The binding site on this DUF2442 domain-containing protein, from a Gammaproteobacteria bacterium, poses a mixed chemical problem. Its strands and loops present aromatic rings close to both positive and negative charges, so a binder must cover the rings while accommodating charges of either sign. The candidate is a helical minibinder of 82 residues.

Target: MSTPLVQVEPVYSVDIPVGHKSCTVMVLPNNELRLYIANCLRKKNTREDRSEILYVSSNIELYWEEHSYVEALYDCVQHTLQVRVNQQIVFEQNIR

Starting binder: QVRLDASVVEEAIAILRDSGSRRAFSSLLRSYFERLRREQGTRSRRLERELRRYWFAFDAVFDQYVYNGDPAALGGLYALVQ

Here is the predicted structure of the unmutated complex.
């Protein structure tokens, strides 16, 4: 049974498996970008300065000293969501 | 049979309640697991499998307690001692 991730419906959501954990990247209606790891909100970016690109990143703690690094970028003008794991693009789509 | 010492669970819970520091939490587990390896006198596939299972259980509790704010998550650590 999974816990609800957000109380507001996202505009777009993608799940990226990283090791034994899930990474969920969400774009919300108010131009907010959220990064969840193992269903826990780890980072969010709310567009406060009319920035064209929203960015979040976090380490993903795996087994022992193993970790991965996840980055998500959302282009608010082009509506392009990009997700990288260890600097490699693993998701890139226009979500409009 | 590898059994967790209740004191390591108590120390882990104290770390979660006091600081929520992943560095301190991971360091505690690393030190404890190295002690278990030394006490067994050899590293076996069975021991490493059990330590991996404990690591995942501790890590899941950390995520739920610290990041999700779920105080019931501590029950997962107490279950490991029994």
């Amino acid at each position: 049974m999974s816990t609800p991730l957000v109380q507001v419906e996202p505009v777009y959501s993608v799940d990226i498996p990283v090791g034994h954990k899930s990474c969920t990247v969400m774009v919300l209606p108010n131009n907010e970008l959220r990064l969840y790891i193992a269903n826990c909100l780890r980072k969010k970016n709310t567009r406060e300065d009319r920035s064209e690109i929203l960015y979040v990143s976090s380490n993903i703690e795996l087994y022992w000293e193993e970790h991965s690094y996840v980055e998500a970028l959302y282009d608010c003008v082009q509506h392009t969501l990009q997700v990288r794991v260890n600097q490699q693009i693993v998701f890139e789509q226009n979500i409009r | 049979q590898v059994r967790l010492d209740a004191s390591v669970v108590e120390e882990a819970i104290a770390i979660l309640r006091d600081s929520g520091s992943r560095r301190a939490f991971s360091s505690l587990l690393r030190s404890y697991f190295e002690r278990l390896r030394r006490e067994q006198g050899t590293r076996s596939r069975r021991l490493e499998r059990e330590l991996r299972r404990y690591w995942f259980a501790f890590d899941a509790v950390f995520d739920q307690y610290v990041y999700n704010g779920d105080p019931a998550a501590l029950g997962g650590l107490y279950a490991l001692v029994q």

None of these binders has been made or tested, and all structures and outcomes are computed. Each variant is built on the best design so far, called the template, and compared with it.

Is S27A with F56Y and F62K a predicted upgrade? In the binder, Ser27 on helix 2 and Phe62 on helix 3 make no lasting target contact, while Phe56 on helix 3 rests against the target's His20 and Tyr63.

Result: Yes, an upgrade, and this variant becomes the template. Tyr56 keeps both ring contacts, Ala27 stays out of the interface, and Lys62 lies near the like charge of the target's Lys21. The binder's Tyr67 gains a hydrogen bond to target Glu61, and its Arg22 no longer sits near target Lys21. These shifts may help, but no single replacement can be credited.

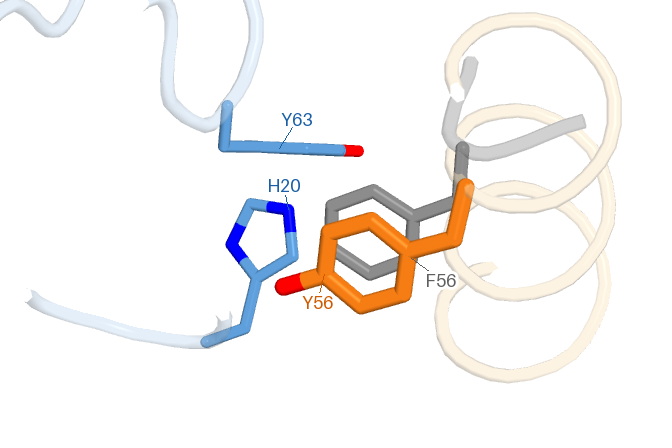
F56Y beside target His20 and Tyr63, with the old side chain gray, the new one orange and target residues blue. Throughout, dashed lines are the polar contacts of just the one model drawn; the description keeps to bonds found in a majority of the models.

Evaluate A6R with R22A: is the predicted binder better, worse or equivalent? Binder Ala6 on helix 1 has no regular partner, and Arg22 on helix 2 forms a salt bridge with target Glu61.

Result: Better binder, and the new template. Neither new residue keeps contact with the target, so the bridge is gone. Along binder helix 2, Arg30 gains packing against target Glu65, and Glu34 and Arg37 meet target Trp64 as Leu29 leaves it. The helix may settle more favorably over that ring.

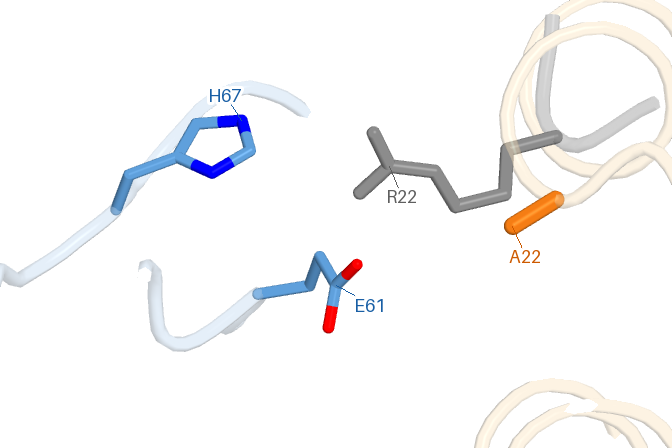
R22A with target Glu61 and His67.

Does Y56T leave the target more firmly bound in the model? Binder Tyr56 lies against target His20 and Tyr63.

Result: No, less firmly. Thr56 hydrogen-bonds to Tyr63 but loses the packing on both rings, and binder Glu34 slips off target Trp64. A small polar side chain probably cannot replace a broad aromatic surface here.

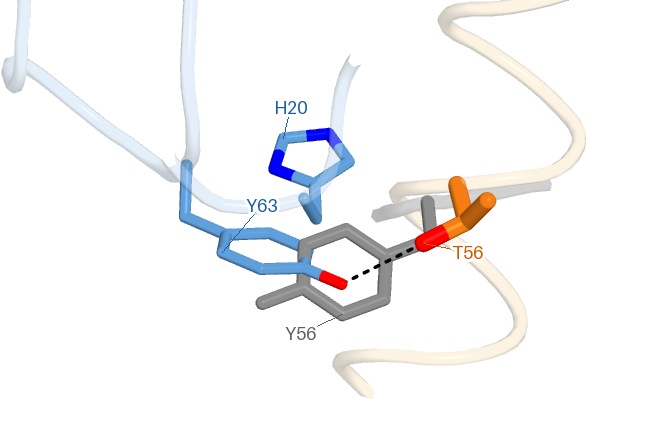
Y56T with target His20 and Tyr63.

With E34D and R37M, would the binder be expected to hold on more firmly? Both original residues, on binder helix 2, press against target Trp64.

Result: No, far less firmly. Asp34 hydrogen-bonds to Trp64 instead of packing against it, and Met37 only grazes it. Reduced coverage of the indole ring is a plausible cause, though the two effects cannot be separated.

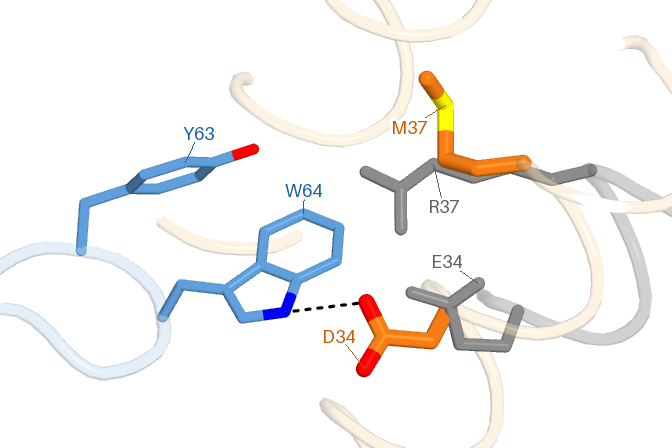
E34D and R37M with target Tyr63 and Trp64.

Is E34F a predicted upgrade? Here binder Glu34, which leans on target Trp64, is replaced alone.

Result: No, more of a sidegrade, and the template stays. Phe34 also packs against Trp64, suggesting that contact with the ring matters more at this position than negative charge.

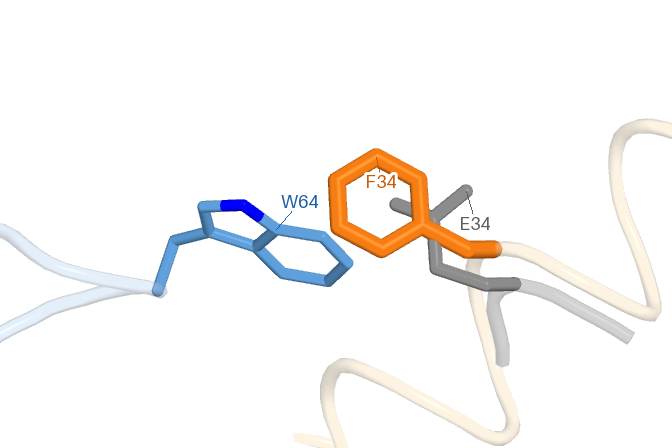
E34F with target Trp64.

How does Q64M compare in predicted binding: better, worse or equivalent? The binder's Gln64, on helix 3, just brushes target Ala38 and Cys40.

Result: A far worse binder. Met64 retains only a faint contact with Cys40. The polar amide may suit this edge of the site, but such light contacts do not explain so large a loss.

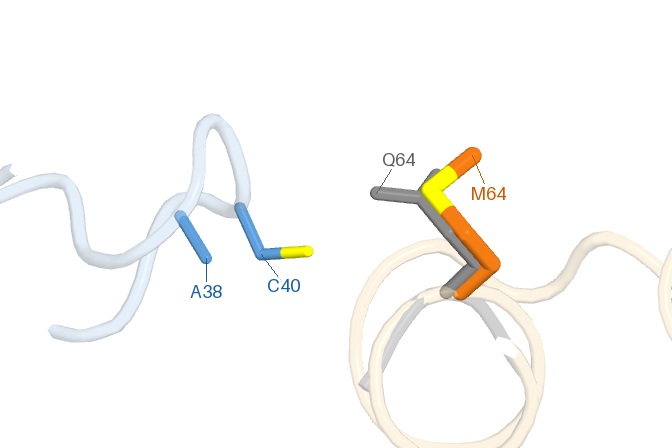
Q64M with target Ala38 and Cys40.

Do R30H and R52K together give a firmer predicted grip? Binder Arg30 lies against target Trp64 and Glu65 and forms a salt bridge with the latter, while Arg52 on helix 3 rests on target Tyr63.

Result: No, a less firm one. His30 packs against Trp64 and hydrogen-bonds to it but loses Glu65, and Lys52 still meets Tyr63. The missing salt bridge is a likely cost, although the lysine may contribute.

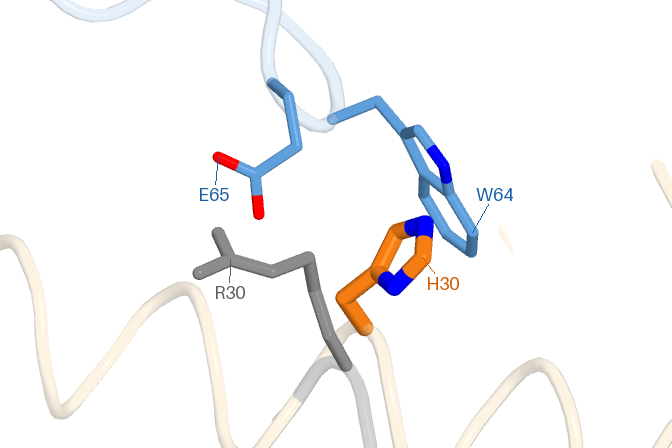
R30H with target Trp64 and Glu65.

Given E34Q and Y67F, would the modelled binder hold the target more firmly? Binder Glu34 contacts target Trp64. Binder Tyr67, on helix 3, sits against target Cys40, Arg42 and Glu61 and hydrogen-bonds to the last two.

Result: No, far less firmly. Gln34 keeps its contact, but Phe67 touches only Arg42 and makes neither hydrogen bond. Since position 34 tolerates losing its charge, the missing tyrosine hydroxyl is the likelier cause, though it is not tested alone.

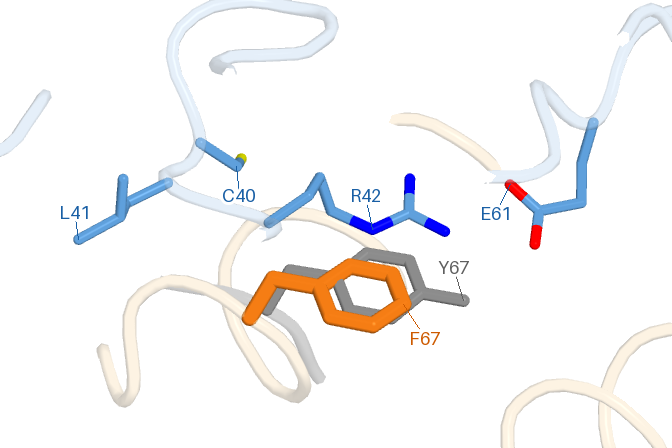
Y67F with target Cys40, Leu41, Arg42 and Glu61.

Is D59N with N68D a predicted upgrade? On binder helix 3, Asp59 forms a salt bridge with target Lys21, and Asn68 lies against target Cys40.

Result: No, a large downgrade. Asp68 stays on Cys40, while Asn59 offers Lys21 only a neutral hydrogen bond. Binder Glu34 and Arg37 also lose target Trp64, and binder Tyr56 loses target Tyr63. Moving the negative charge along the helix may unsettle the whole interface.

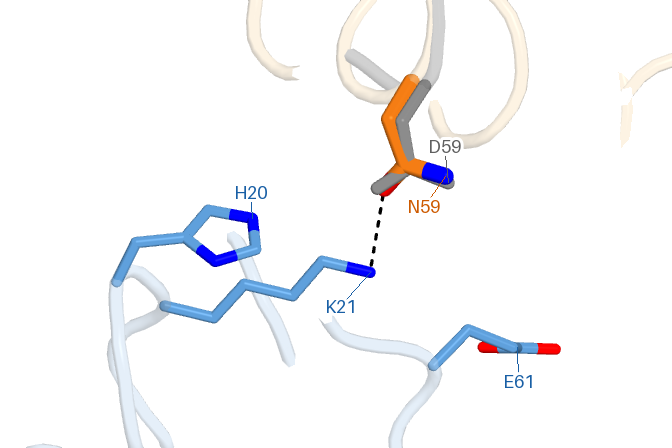
D59N with target His20, Lys21 and Glu61.

Evaluate F33Y, R37Q and K62R together: better, worse or equivalent in the prediction? Binder Phe33 and Arg37 pack against target Trp64. In the current template, binder Lys62 forms a salt bridge with target Glu61 while remaining near target Lys21.

Result: A far worse binder. No reliable bound arrangement emerges, so new contacts cannot be read. Disturbing two partners of Trp64 could be responsible, but so could the bulkier charged group at 62.

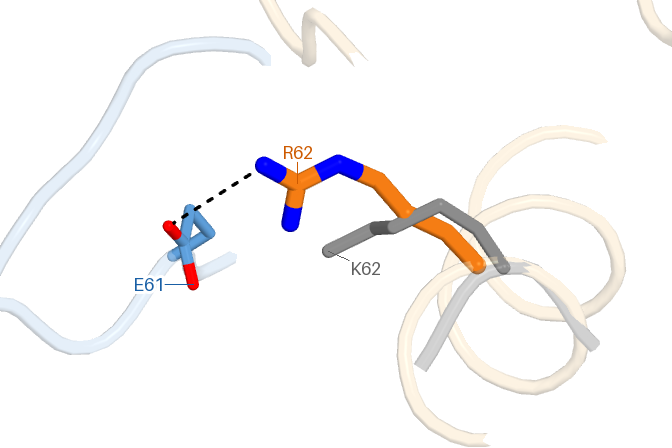
K62R with target Glu61.

Is the target predicted to be bound more firmly after D59A, K62Q and Q64R? Binder Asp59 and Lys62 pair with target Lys21 and Glu61 respectively, and binder Gln64 lightly touches target Ala38 and Cys40.

Result: No, far less firmly, and the binder's placement is uncertain. Alanine and glutamine cannot form the two salt bridges, which may explain the loss, although position 64 is also sensitive to replacement by itself.

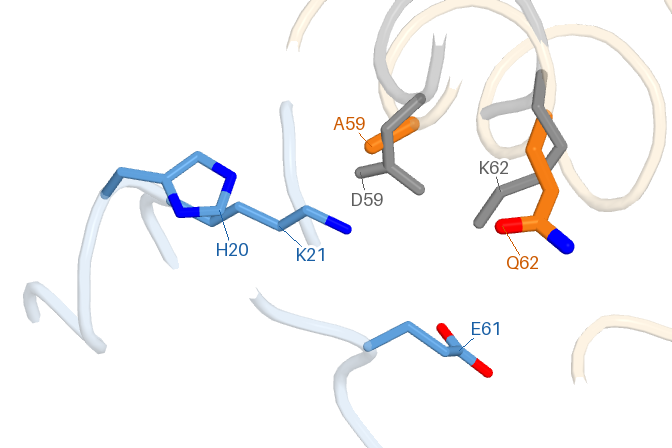
D59A and K62Q with target His20, Lys21 and Glu61.

Would R52M give the binder a firmer hold in the model? Binder Arg52 packs against target Tyr63.

Result: No, a far weaker one. Met52 still lies against Tyr63, so the contacts alone do not account for it. Arginine's flat, positive guanidinium group can interact favorably with an aromatic ring, and that may be what methionine lacks.

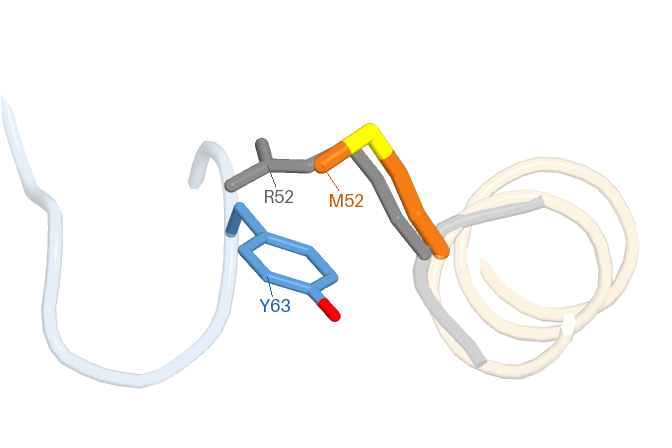
R52M with target Tyr63.

Is Y56P with K62R a predicted upgrade? Binder Tyr56 covers target His20 and Tyr63, and binder Lys62 pairs with target Glu61 near Lys21.

Result: No, a large downgrade, with no dependable model of the complex. Proline removes the aromatic ring and probably distorts helix 3. Arg62 again appears in company, so its own effect remains unknown.

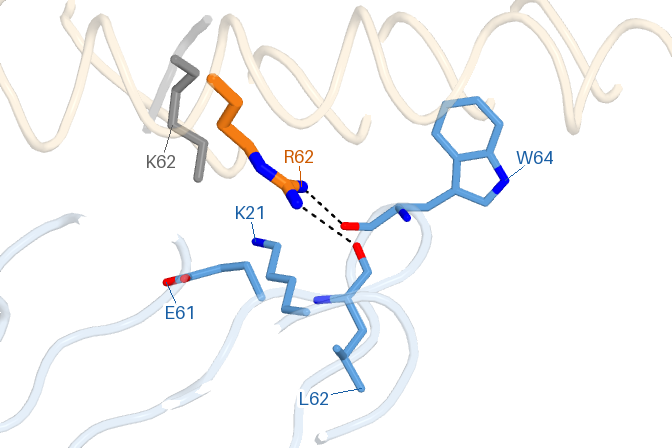
K62R with target Lys21, Glu61, Leu62 and Trp64.

Evaluate F33R: better, worse or equivalent predicted binding? Binder Phe33, on helix 2, packs against target Trp64.

Result: A far worse binder. Arg33 hardly reaches Trp64, and binder Arg30, Glu34 and Arg37 all lose their packing on it too. This lone replacement suggests that the phenyl ring seats the tryptophan for its neighbors.

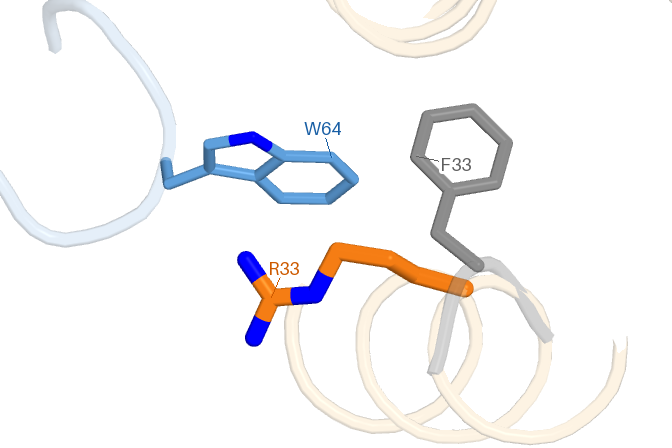
F33R with target Trp64.

Do V2I, I13R and K62F leave the target more firmly bound in the prediction? Binder Val2, in a loop, and Ile13, on helix 1, make no persistent target contact, while Lys62 bridges to target Glu61.

Result: No, far less firmly, and the binder cannot be placed with confidence. Phe62 cannot make the salt bridge, and a charge at 13 might disturb the binder's own fold. The individual effects are unresolved.

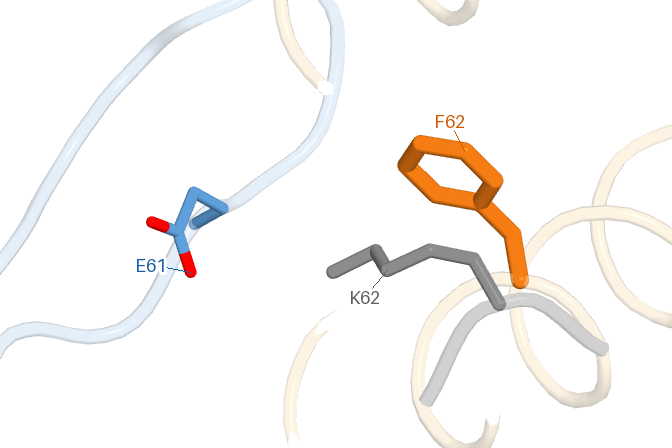
K62F with target Glu61.

With E34M and R52Y, would the binder be expected to grip more firmly? Binder Glu34 rests on target Trp64, and binder Arg52 on target Tyr63.

Result: No, far less firmly. Both new residues keep those contacts, although binder Tyr67 stops packing against target Glu61. The loss fits a preference for arginine at 52, but Met34 may share in it.

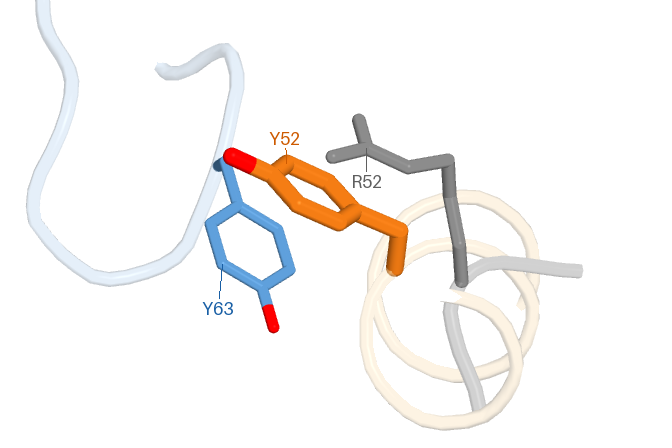
R52Y with target Tyr63.

Is the combination of R30F, L51F and Y67D a predicted upgrade? Binder Arg30 engages target Trp64 and Glu65, Leu51 on helix 3 skims target Tyr63, and Tyr67 engages target Cys40, Arg42 and Glu61.

Result: No, a large downgrade, without a trustworthy binding geometry. Phe30 cannot pair with Glu65, and Asp67 lacks tyrosine's ring and reach, so both ends of the interface may suffer.

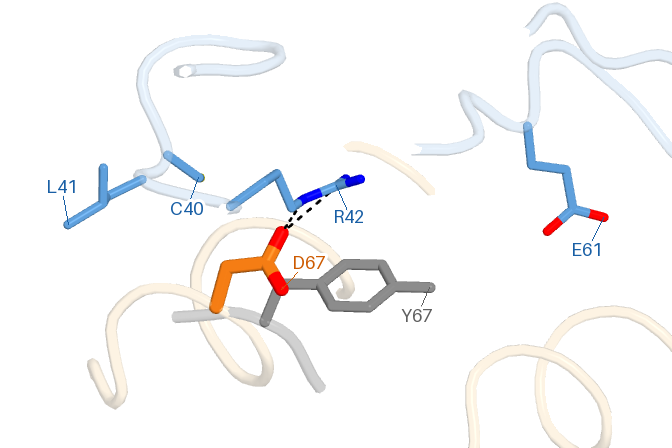
Y67D with target Cys40, Leu41, Arg42 and Glu61.

Evaluate V8F: is the modelled binder better, worse or equivalent? Binder Val8, on helix 1, has no sustained contact with the target.

Result: Better binder, and it becomes the template. Phe8 also stays clear of the target, so interface contacts do not explain the gain. The larger side chain might steady the binder's own helices.

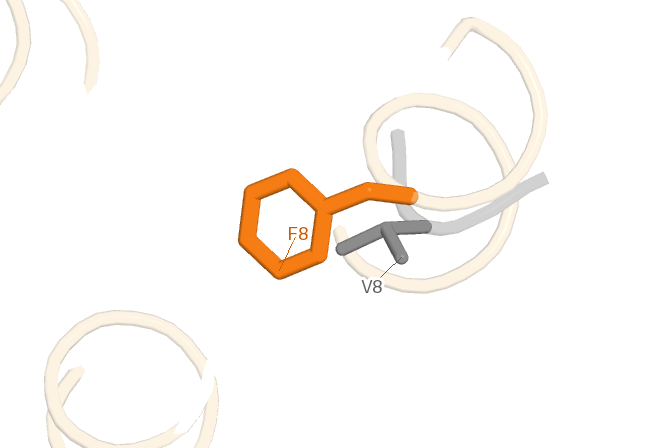
V8F, with no target residue close enough to be drawn.

Do E34L, E48R and W55L produce firmer predicted binding? Binder Glu34 contacts target Trp64, and Glu48 on helix 3 grazes target Tyr63. Binder Trp55 packs against both rings and hydrogen-bonds to the backbone of target Leu62.

Result: No, far less firm binding, and the bound arrangement is unclear. Leucine has neither tryptophan's broad surface nor its side-chain hydrogen-bond donor, making W55L a plausible but unisolated cause.

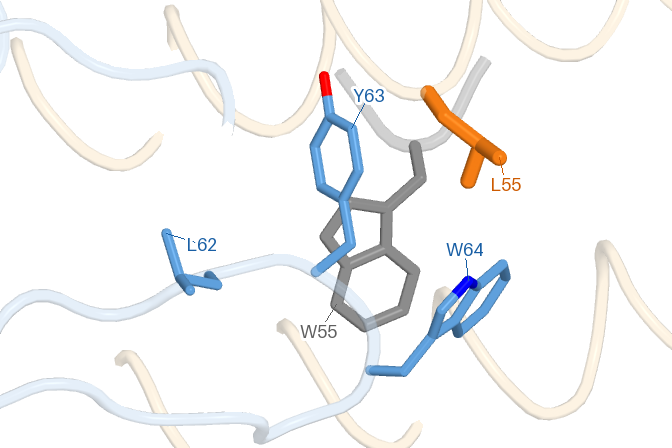
W55L with target Leu62, Tyr63 and Trp64.

The best design overall is the V8F variant, which also carries A6R, R22A, S27A, F56Y and F62K. It is predicted to bind far better than the starting binder, with a confidently modelled interface.

Final binder: QVRLDRSFVEEAIAILRDSGSARAFSALLRSYFERLRREQGTRSRRLERELRRYWYAFDAVKDQYVYNGDPAALGGLYALVQ

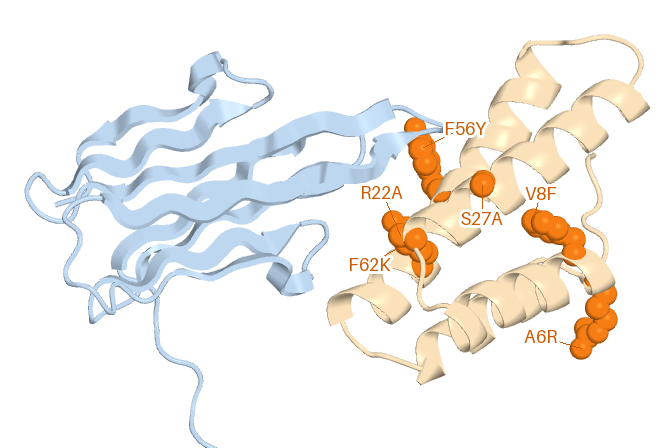
The whole final complex, with the target pale blue, the binder pale orange and side chains that differ from the start as orange spheres.

The predictions favor a binder that covers the target's Tyr63 and Trp64 with large side chains. Around Trp64, they favor Phe33 supported by Arg30 and Arg37, with either glutamate or phenylalanine at 34. Around Tyr63, they favor Arg52, Trp55 and an aromatic residue at 56 that also reaches target His20. The best design matches the surrounding charges as well: binder Arg30 pairs with target Glu65, Asp59 and Asp63 with target Lys21, and Lys62 with target Glu61. Binder Tyr67 supplies a ring and a hydroxyl for target Arg42 and Glu61, while Asn68 and Gln64 border target Cys40.

Single replacements argue most directly against arginine at 33, methionine at 52 or 64, and threonine at 56. Combined replacements also caution against neutralizing the remaining salt bridges, removing the Tyr67 hydroxyl, shrinking Trp55 or putting proline in helix 3. The bridge from binder Arg22 appears dispensable, and positions away from the target, such as 8, can still improve predicted binding.